Designing a nanobody against a peptidase C39-like domain from Burkholderia lata

The site on this Burkholderia lata peptidase C39-like domain-containing protein poses a problem of mixed chemistry. Aromatic and aliphatic side chains lie among charged ones, beside a loop of threonines and glutamines. A binder has to cover the nonpolar surfaces while satisfying the polar groups that it takes out of water.

Target sequence: MADCNCPADLLTALTAAGVNAQILAGPLSAQDITNQLKNSRAIGVRIAWSSSNAHFVSVFGIYDTQTQGIWVDVGDPDVGGGVGTTSLDALKANYRSGGGVWTHTYLTA

Starting nanobody sequence: QVQLVESGGGLVQTGDSLRLSCAASGRDFSKYDMGWFRQAPGKERELVAAIWRRNGFTYYADFAKGRFTISRDNAKNMLYLRMSSLKPEDTAVYYCAAKRDAYTVQEFKDADYWGQGTQVTVSS

The predicted pose of the binder on its target:
């Protein structure tokens, strides 16, 4: 893992793997997430706890339940099994109950 | 690829309880989001309840909240709707539905597979 997992690090890794990707500041709306997934495109997400403590995850599913909130399927290589589900609100602002904030989005093509 | 067969309907009295079952045949039941719909004569088919394939997330229409419970058993390929405190306005044909990816509650209306329905009649 890179020491800072800086915003450009995932883009660099995707480019090295031959994946065309675009970086955006901030999180996506639920509608934008849904639109990407309807086009069969996974979404890269940078979560940061500090300027030197960040982590990359992917979003590959979304479910708007209306009454129990909006939930996303997250691919996280640091979690056993590699996948989990969290609320969209937690992904944006409190990932894994540690205050992690969604700082950048990586759109793949 | 998936066939859905409802059962458990019938004639009951106001205040009774009834459990509907939906048997799914075929592979990959656990990969589908599931819903119950109902259609009374002369009315549009309406979503009663839904259950997503992950985390047991559910949705209930306002008329169903507190009275109906949706559940699923992936090992048995079964979807259930337990209905309690039944009222005459619950009289309808009830349909089981399966959707591969229901991104929103509204997408259940465009379900990939439907059962043939089971009649529930609630007398006063």
């Amino acid at each position: 893992m890179a020491d800072c997992n800086c915003p450009a690090d995932l883009l660099t890794a995707l480019t090295a793997a031959g994946v065309n990707a675009q970086i955006l500041a901030g999180p996506l709306s639920a509608q934008d997430i849904t639109n990407q997934l309807k086009n069969s495109r996974a979404i890269g997400v940078r979560i940061a706890w500090s300027s030197s403590n960040a982590h990359f995850v992917s979003v590959f599913g979304i479910y708007d339940t209306q009454t129990q909130g909006i939930w996303v399927d997250v691919g996280d290589p640091d979690v056993g099994g590699g996948v989990g589900t969290t609320s969209l609100d937690a992904l944006k602002a409190n990932y894994r109950s540690g205050g992690g904030v969604w700082t950048h989005t990586y759109l793949t093509a | 690829q998936v066939q859905l067969v409802e059962s458990g309907g019938g004639l009951v009295q106001t205040g009774d309880s009834l459990r509907l079952s939906c048997a799914a045949s075929g592979r990959d039941f656990s990969k589908y989001d599931m819903g119950w719909f109902r259609q009374a004569p002369g009315k549009e088919r309406e979503l009663v309840a839904a259950i997503w394939r992950r985390n047991g997330f559910t949705y209930y229409a306002d008329f169903a909240k507190g009275r109906f419970t949706i559940s699923r058993d992936n090992a048995k390929n079964m979807l259930y709707l337990r209905m309690s405190s039944l009222k005459p306005e619950d009289t309808a044909v009830y349909y089981c539905a399966a959707k591969r990816d229901a991104y929103t509650v509204q997408e259940f209306k465009d379900a990939d597979y439907w059962g043939q329905g089971t009649q529930v009649t609630v007398s006063s």

All structures and binding effects described here are computed, not measured. Numbering is sequential along each chain and follows no antibody scheme.

At the start, the nanobody's CDR2 loop lies over target Tyr63, Trp71, Asp73 and Thr85 and the loop from Thr65 to Gln68. Its CDR3 reaches helical Thr34 and Lys38, strand residues Ile62 and Asp64, and the same target loop. Every replacement is in the nanobody, and each variant is compared with the parent, the best design up to that point.

Variant 1. Tyr103Met replaces a CDR3 ring that packs against target Thr34, Lys38 and Ile62, while its backbone hydrogen-bonds to that of Asp64. The calculation favors the variant, which becomes the parent. Methionine keeps those contacts and adds target Leu37, although binder Asn55 and Phe57 lose their hold on Thr85. A flexible, nonpolar chain probably fits between helix and strand better than a rigid ring.

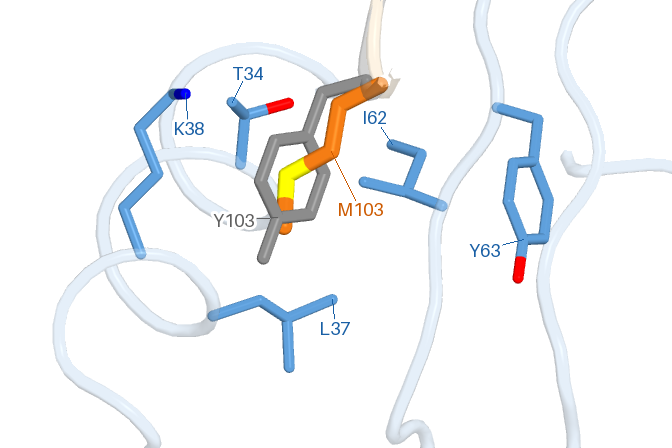
Tyr103Met beside target Thr34, Leu37, Lys38 and Ile62, with the old side chain in gray, the new one in orange and target residues in blue. In every panel, a dashed line is a polar contact in that particular model; the text follows the consensus of the predictions, so the two can differ.

Variant 2. Asn55Gly + Thr104Phe changes two peripheral residues, which only graze target Thr85 and Asp64, respectively. By the model, this variant is far less likely to bind. No reliable pose emerges. Glycine may loosen CDR2, or phenylalanine may crowd the neighboring backbone hydrogen bond, but the two effects cannot be separated.

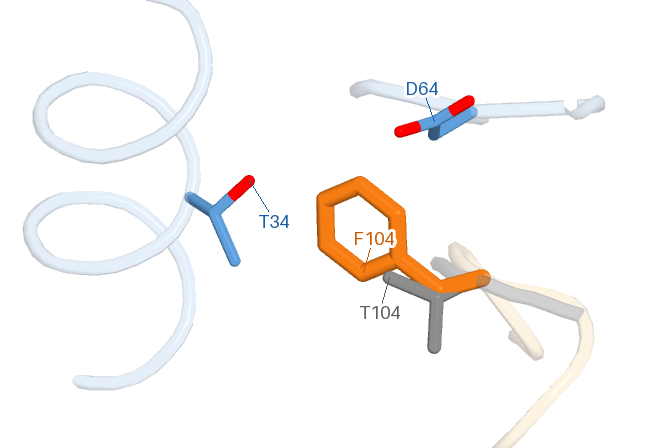
Thr104Phe overlaid on the parent's pose, near target Thr34 and Asp64.

Variant 3. Arg54Asn removes a CDR2 side chain that rests on target Tyr63 and forms a salt bridge with Asp73. The variant is strongly disfavored, and the model cannot place it with confidence. Asparagine is short and neutral, so a plausible cause is the loss of the ion pair with nothing to compensate.

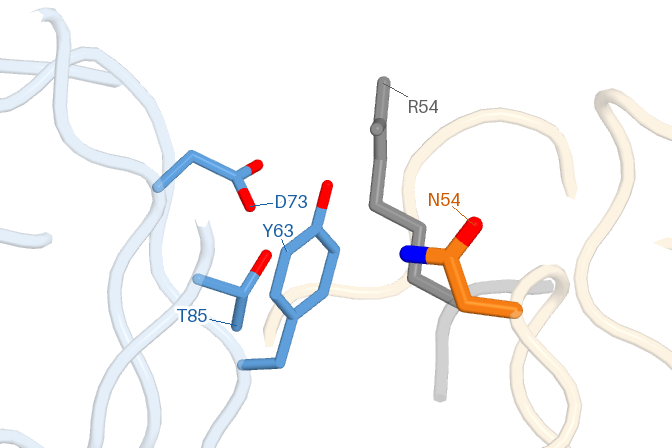
Arg54Asn overlaid on the parent's pose, with target Tyr63, Asp73 and Thr85.

Variant 4. Arg54Gly + Phe57Arg removes the same arginine and also replaces a CDR2 ring lying on target Thr65 and Trp71. This pair is expected to give a stronger binder and is carried forward. Gly54 merely brushes Thr85, while Arg57 packs against Gln68 and Trp71. Binder Arg53 gives up its hydrogen bond to Tyr63 and takes over the salt bridge to Asp73. That handover may explain why Arg54 can be spared here, though neither replacement is tested alone.

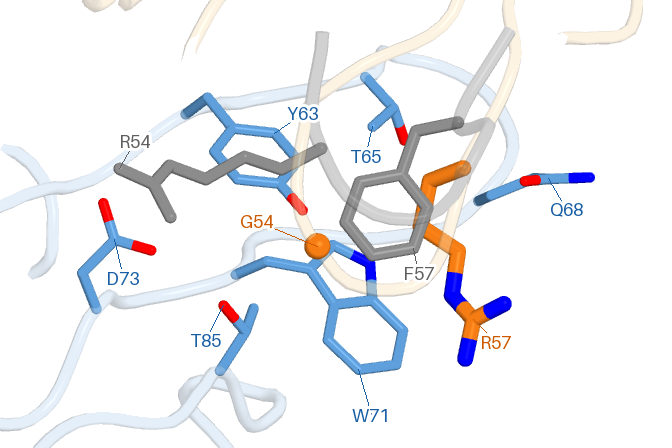
Arg54Gly + Phe57Arg among target Tyr63, Thr65, Gln68, Trp71, Asp73 and Thr85.

Variant 5. Tyr59Phe takes the hydroxyl off a CDR2 ring that packs against target Gln66. The calculation disfavors it by a wide margin. The ring moves to Gln68, and the nanobody loses the Arg53 salt bridge and the contacts of Arg57 and Thr58 with Gln68. It gains backbone hydrogen bonds from Tyr60 and Val105, and Met103 packing on target Thr34. The losses apparently outweigh the gains in this parent, but the contacts do not show why the hydroxyl matters.

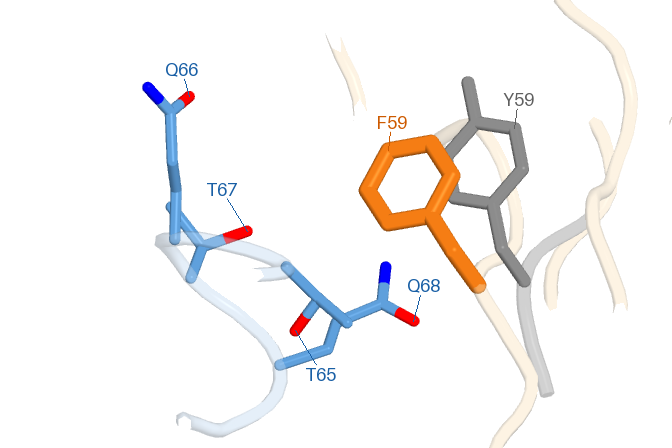
Tyr59Phe beside the target loop from Thr65 to Gln68.

Variant 6. Met103Tyr restores the original ring where methionine now touches target Leu37, Lys38 and Ile62 and bonds to the Asp64 backbone. A much weaker binder is expected, with no dependable pose. This agrees with variant 1: in two backgrounds, the site seems to prefer the slimmer, more adaptable side chain.

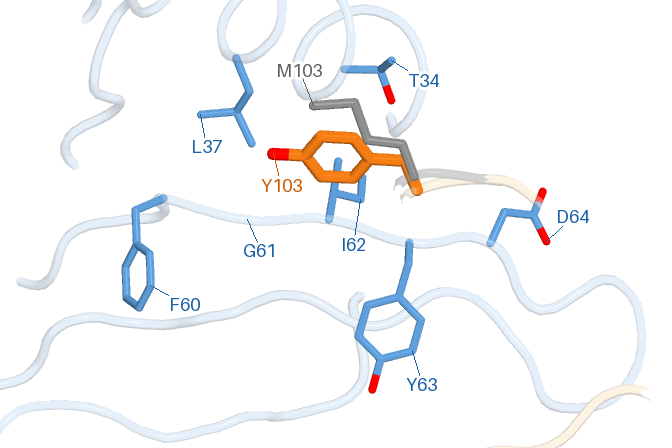
Met103Tyr overlaid on the parent's pose, near target Thr34, Leu37, Ile62 and Asp64.

Variant 7. Val105Thr swaps a methyl for a hydroxyl on a CDR3 residue that packs against target Gln66. Binding becomes far less likely by the model, which finds no convincing arrangement of the two proteins. Since the side chains have nearly the same shape, polarity is the likely cause. A hydroxyl is costly to bury without a hydrogen-bond partner.

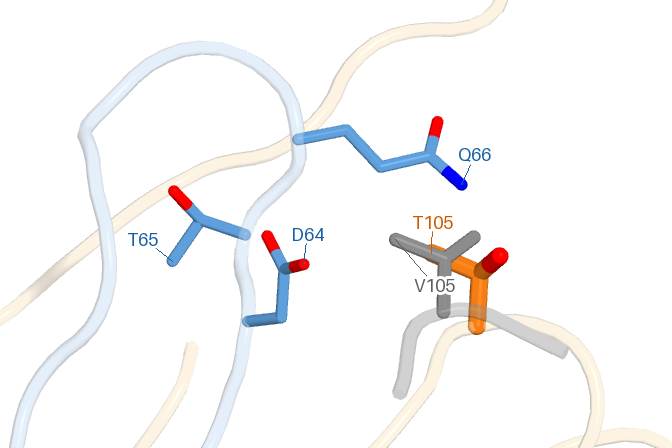
Val105Thr overlaid on the parent's pose, with target Asp64, Thr65 and Gln66.

Variant 8. Thr58Leu + Tyr59Phe alters CDR2 neighbors, the first making a backbone hydrogen bond to target Gln68 and the second resting on Gln66. The calculation heavily disfavors the pair and gives no trustworthy pose. Tyr59Phe was already costly alone in this parent, and leucine evidently does not rescue it.

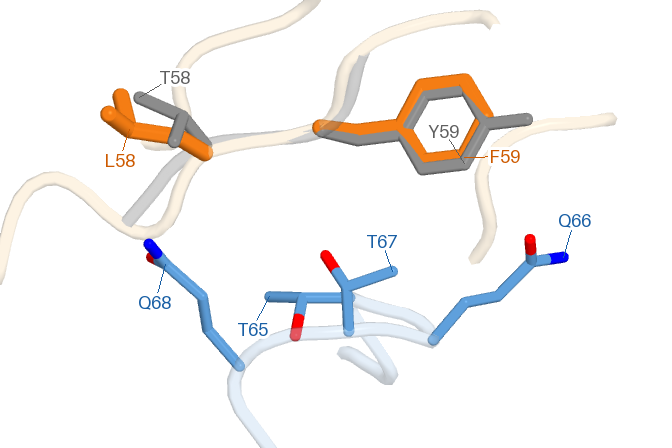
Thr58Leu + Tyr59Phe overlaid on the parent's pose, along target Thr65 to Gln68.

Variant 9. Arg57Ile + Thr104Val replaces an arginine lying on target Gln68 and Trp71 and a threonine that just reaches Asp64. The variant is more likely to bind, by the model, and becomes the parent. Ile57 packs on Tyr63 and Trp71, and Val104 on Asp64 and Gln66. Binder Tyr59 shifts from Gln66 to Thr65 and Gln68, and the backbone hydrogen bond to Gln68 passes from Thr58 to framework Tyr60. The Arg53 salt bridge disappears. Better nonpolar packing probably repays that loss, although the credit belongs to the pair.

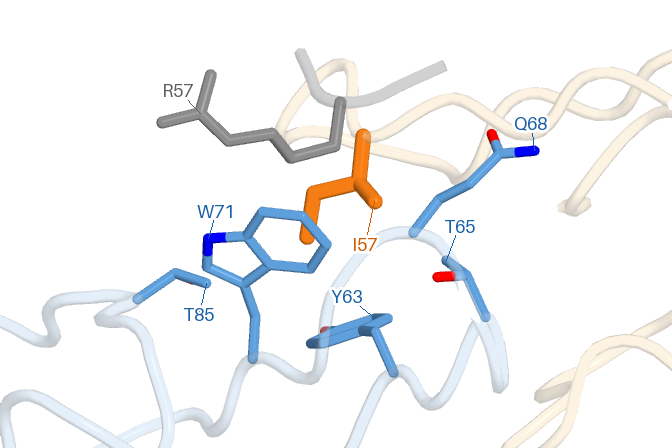
Arg57Ile among target Tyr63, Thr65, Gln68, Trp71 and Thr85.

Variant 10. Gly54Arg + Gln106Tyr changes a glycine with no lasting target contact and a CDR3 glutamine that packs against target Gln66. The calculation rates the variant about level with the parent, which is retained. Arg54 finds no steady partner, and Tyr106 simply takes over the Gln66 contact. An arginine that mattered in an earlier background appears to have no job in this one.

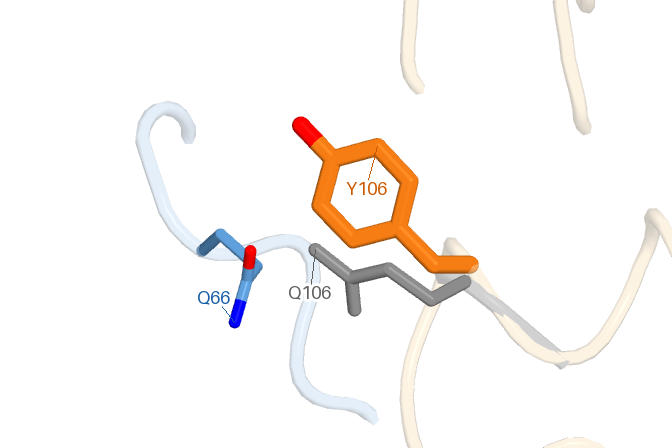
Gln106Tyr next to target Gln66.

Variant 11. Thr58Leu + Tyr59Phe is applied to the current parent, in which Thr58 only skims target Thr65 and Gln68 while Tyr59 packs on both. Predicted binding is essentially unchanged, and the parent stays. Leu58 remains marginal, Phe59 keeps only Gln68, and binder Asn55 gains packing and a hydrogen bond with Tyr63. The contrast with variant 8 may arise because the backbone bond to Gln68 has already moved away from position 58.

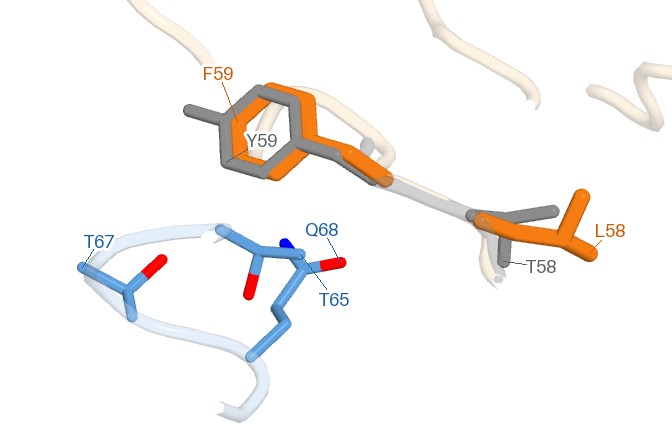
Thr58Leu + Tyr59Phe beside target Thr65, Thr67 and Gln68.

Variant 12. Tyr59Gln + Val105Arg replaces the ring on target Thr65 and Gln68, along with a valine that packs on Thr65 and Gln66 and bonds to the Asp64 backbone. The result is expected to be a far weaker binder. The pose shifts, and Gln59 has no stable contact. Arg105 bonds to the Ile62 and Asp64 backbones, packs on Tyr63 and pairs with Asp73, as Arg53 also does. However, Ile57 leaves Tyr63, Tyr60 loses its bond to Gln68, and Met103 trades target Thr34 for Ser40. New salt bridges apparently cannot make up for the disturbed packing.

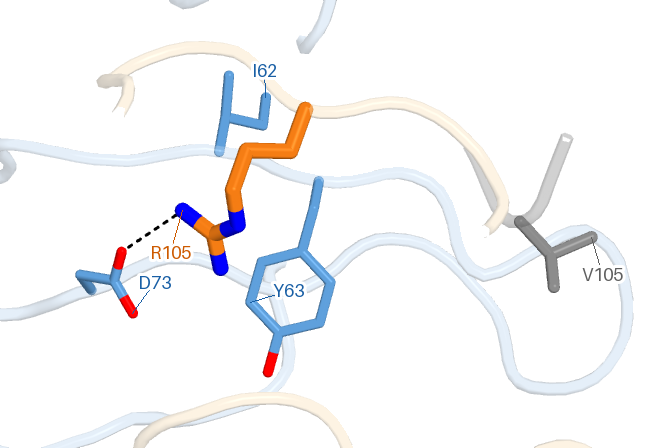
Val105Arg with target Ile62, Tyr63 and Asp73, the parent overlaid on the variant's pose.

Variant 13. Ile57Phe + Val104Thr returns two starting residues, replacing the isoleucine on target Tyr63 and Trp71 and the valine on Asp64 and Gln66. The calculation sharply disfavors this, leaving the pose uncertain. Both residues were accommodated in earlier designs, so the present arrangement may depend on compact nonpolar groups at one or both positions.

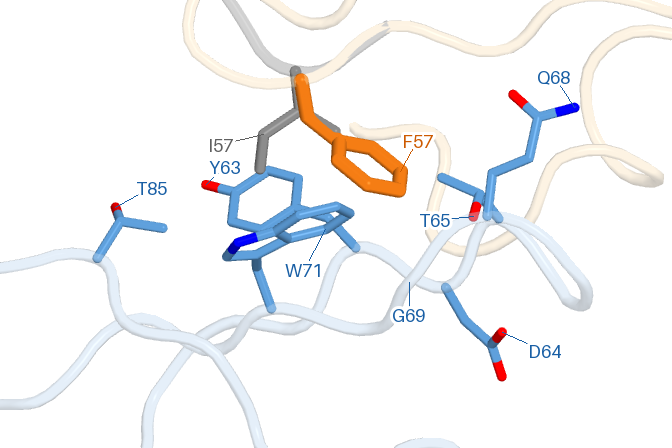
Ile57Phe overlaid on the parent's pose, near target Tyr63, Thr65, Gln68 and Trp71.

Variant 14. Thr58Leu + Val104Arg changes the threonine at the fringe of target Thr65 and Gln68 and the valine against Asp64 and Gln66. A weaker binder is expected. Leu58 still makes little contact, while Arg104 touches Asp64 without forming a salt bridge and loses Gln66. Binder Tyr59 also leaves Thr65. Because Leu58 was tolerated in variant 11, arginine is the likelier cause, though it is not isolated.

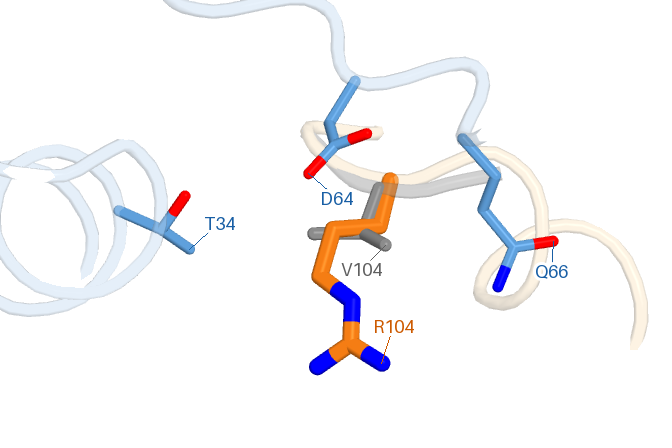
Val104Arg near target Thr34, Asp64 and Gln66.

Variant 15. Arg53Asn + Ile57Gly shortens a CDR2 arginine that only grazes target Tyr63 and deletes the side chain packed on Tyr63 and Trp71. The model finds binding much less likely and settles on no firm pose. Uncovering the two aromatic rings is the natural explanation, but losing the arginine could contribute.

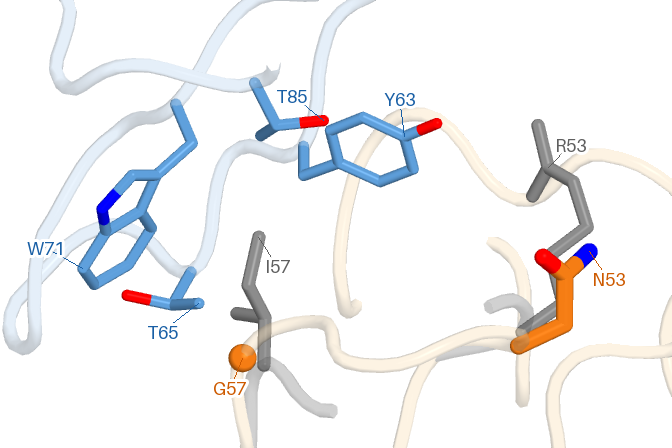
Arg53Asn + Ile57Gly overlaid on the parent's pose, with target Tyr63, Thr65, Trp71 and Thr85.

Variant 16. Ile57Phe + Val104Asn replaces the residues that cover target Tyr63 and Trp71 and target Asp64 and Gln66, respectively. This variant is strongly disfavored by the calculation and cannot be positioned reliably. As in variant 13, a bulkier residue at 57 accompanies a more polar one at 104, so either or both could be responsible.

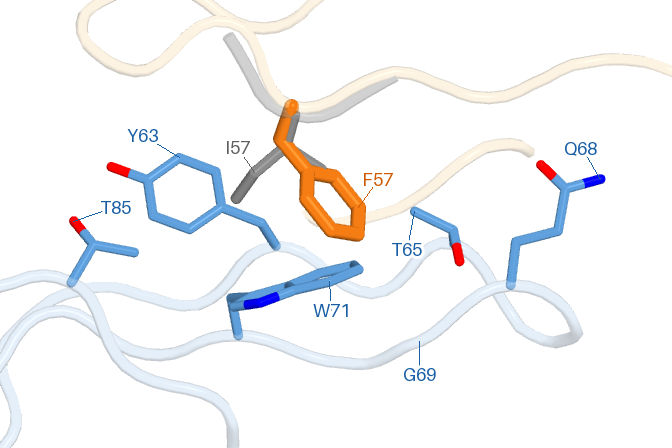
Ile57Phe overlaid on the parent's pose, among target Tyr63, Thr65, Gln68, Gly69 and Trp71.

The best design overall is variant 9, which differs from the start by Arg54Gly + Phe57Ile + Tyr103Met + Thr104Val. It is expected to be a far stronger binder than the starting nanobody, and its interface is predicted with confidence.

Final nanobody sequence: QVQLVESGGGLVQTGDSLRLSCAASGRDFSKYDMGWFRQAPGKERELVAAIWRGNGITYYADFAKGRFTISRDNAKNMLYLRMSSLKPEDTAVYYCAAKRDAMVVQEFKDADYWGQGTQVTVSS

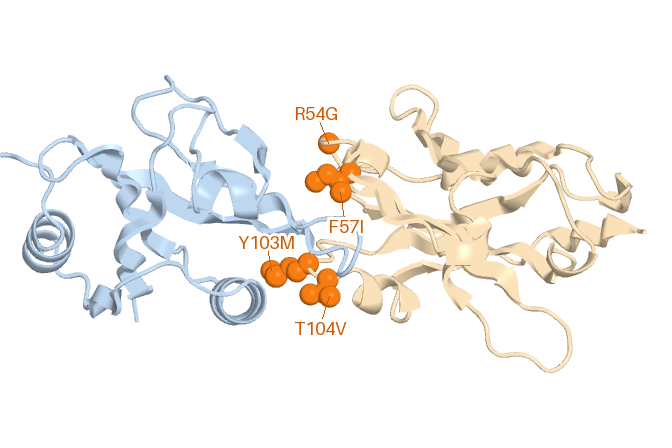
The whole final complex, with the target in pale blue, the nanobody in pale orange and side chains that differ from the start as orange spheres.

For this target, the predictions favor close nonpolar packing around a few backbone hydrogen bonds. In CDR3, they favor flexible methionine at 103 against target Thr34, Leu37, Lys38 and Ile62, and small nonpolar valines at 104 and 105 against Asp64 to Gln66. The backbones of 103 and 105 bond to target Asp64, and binder Glu107 keeps a salt bridge with Lys38, though that glutamate is never varied.

In CDR2, the favored design has compact isoleucine at 57 on target Tyr63 and Trp71, and an aromatic ring at 59 along the target loop, with tyrosine the safer choice. Binder Trp52, also never varied, covers Tyr63 and Thr65, and the Tyr60 backbone bonds to Gln68. Positions 54, 58 and 106 appear more tolerant in this final setting.

The predictions argue against tyrosine at 103 and threonine at 105. On the less direct evidence of paired replacements, they also argue against glycine or phenylalanine at 57, glutamine at 59, and polar or bulky residues at 104 and 105. A salt bridge to target Asp73 seems useful in some arrangements, but the best design has none, and the calculation does not favor gaining one at the expense of packing.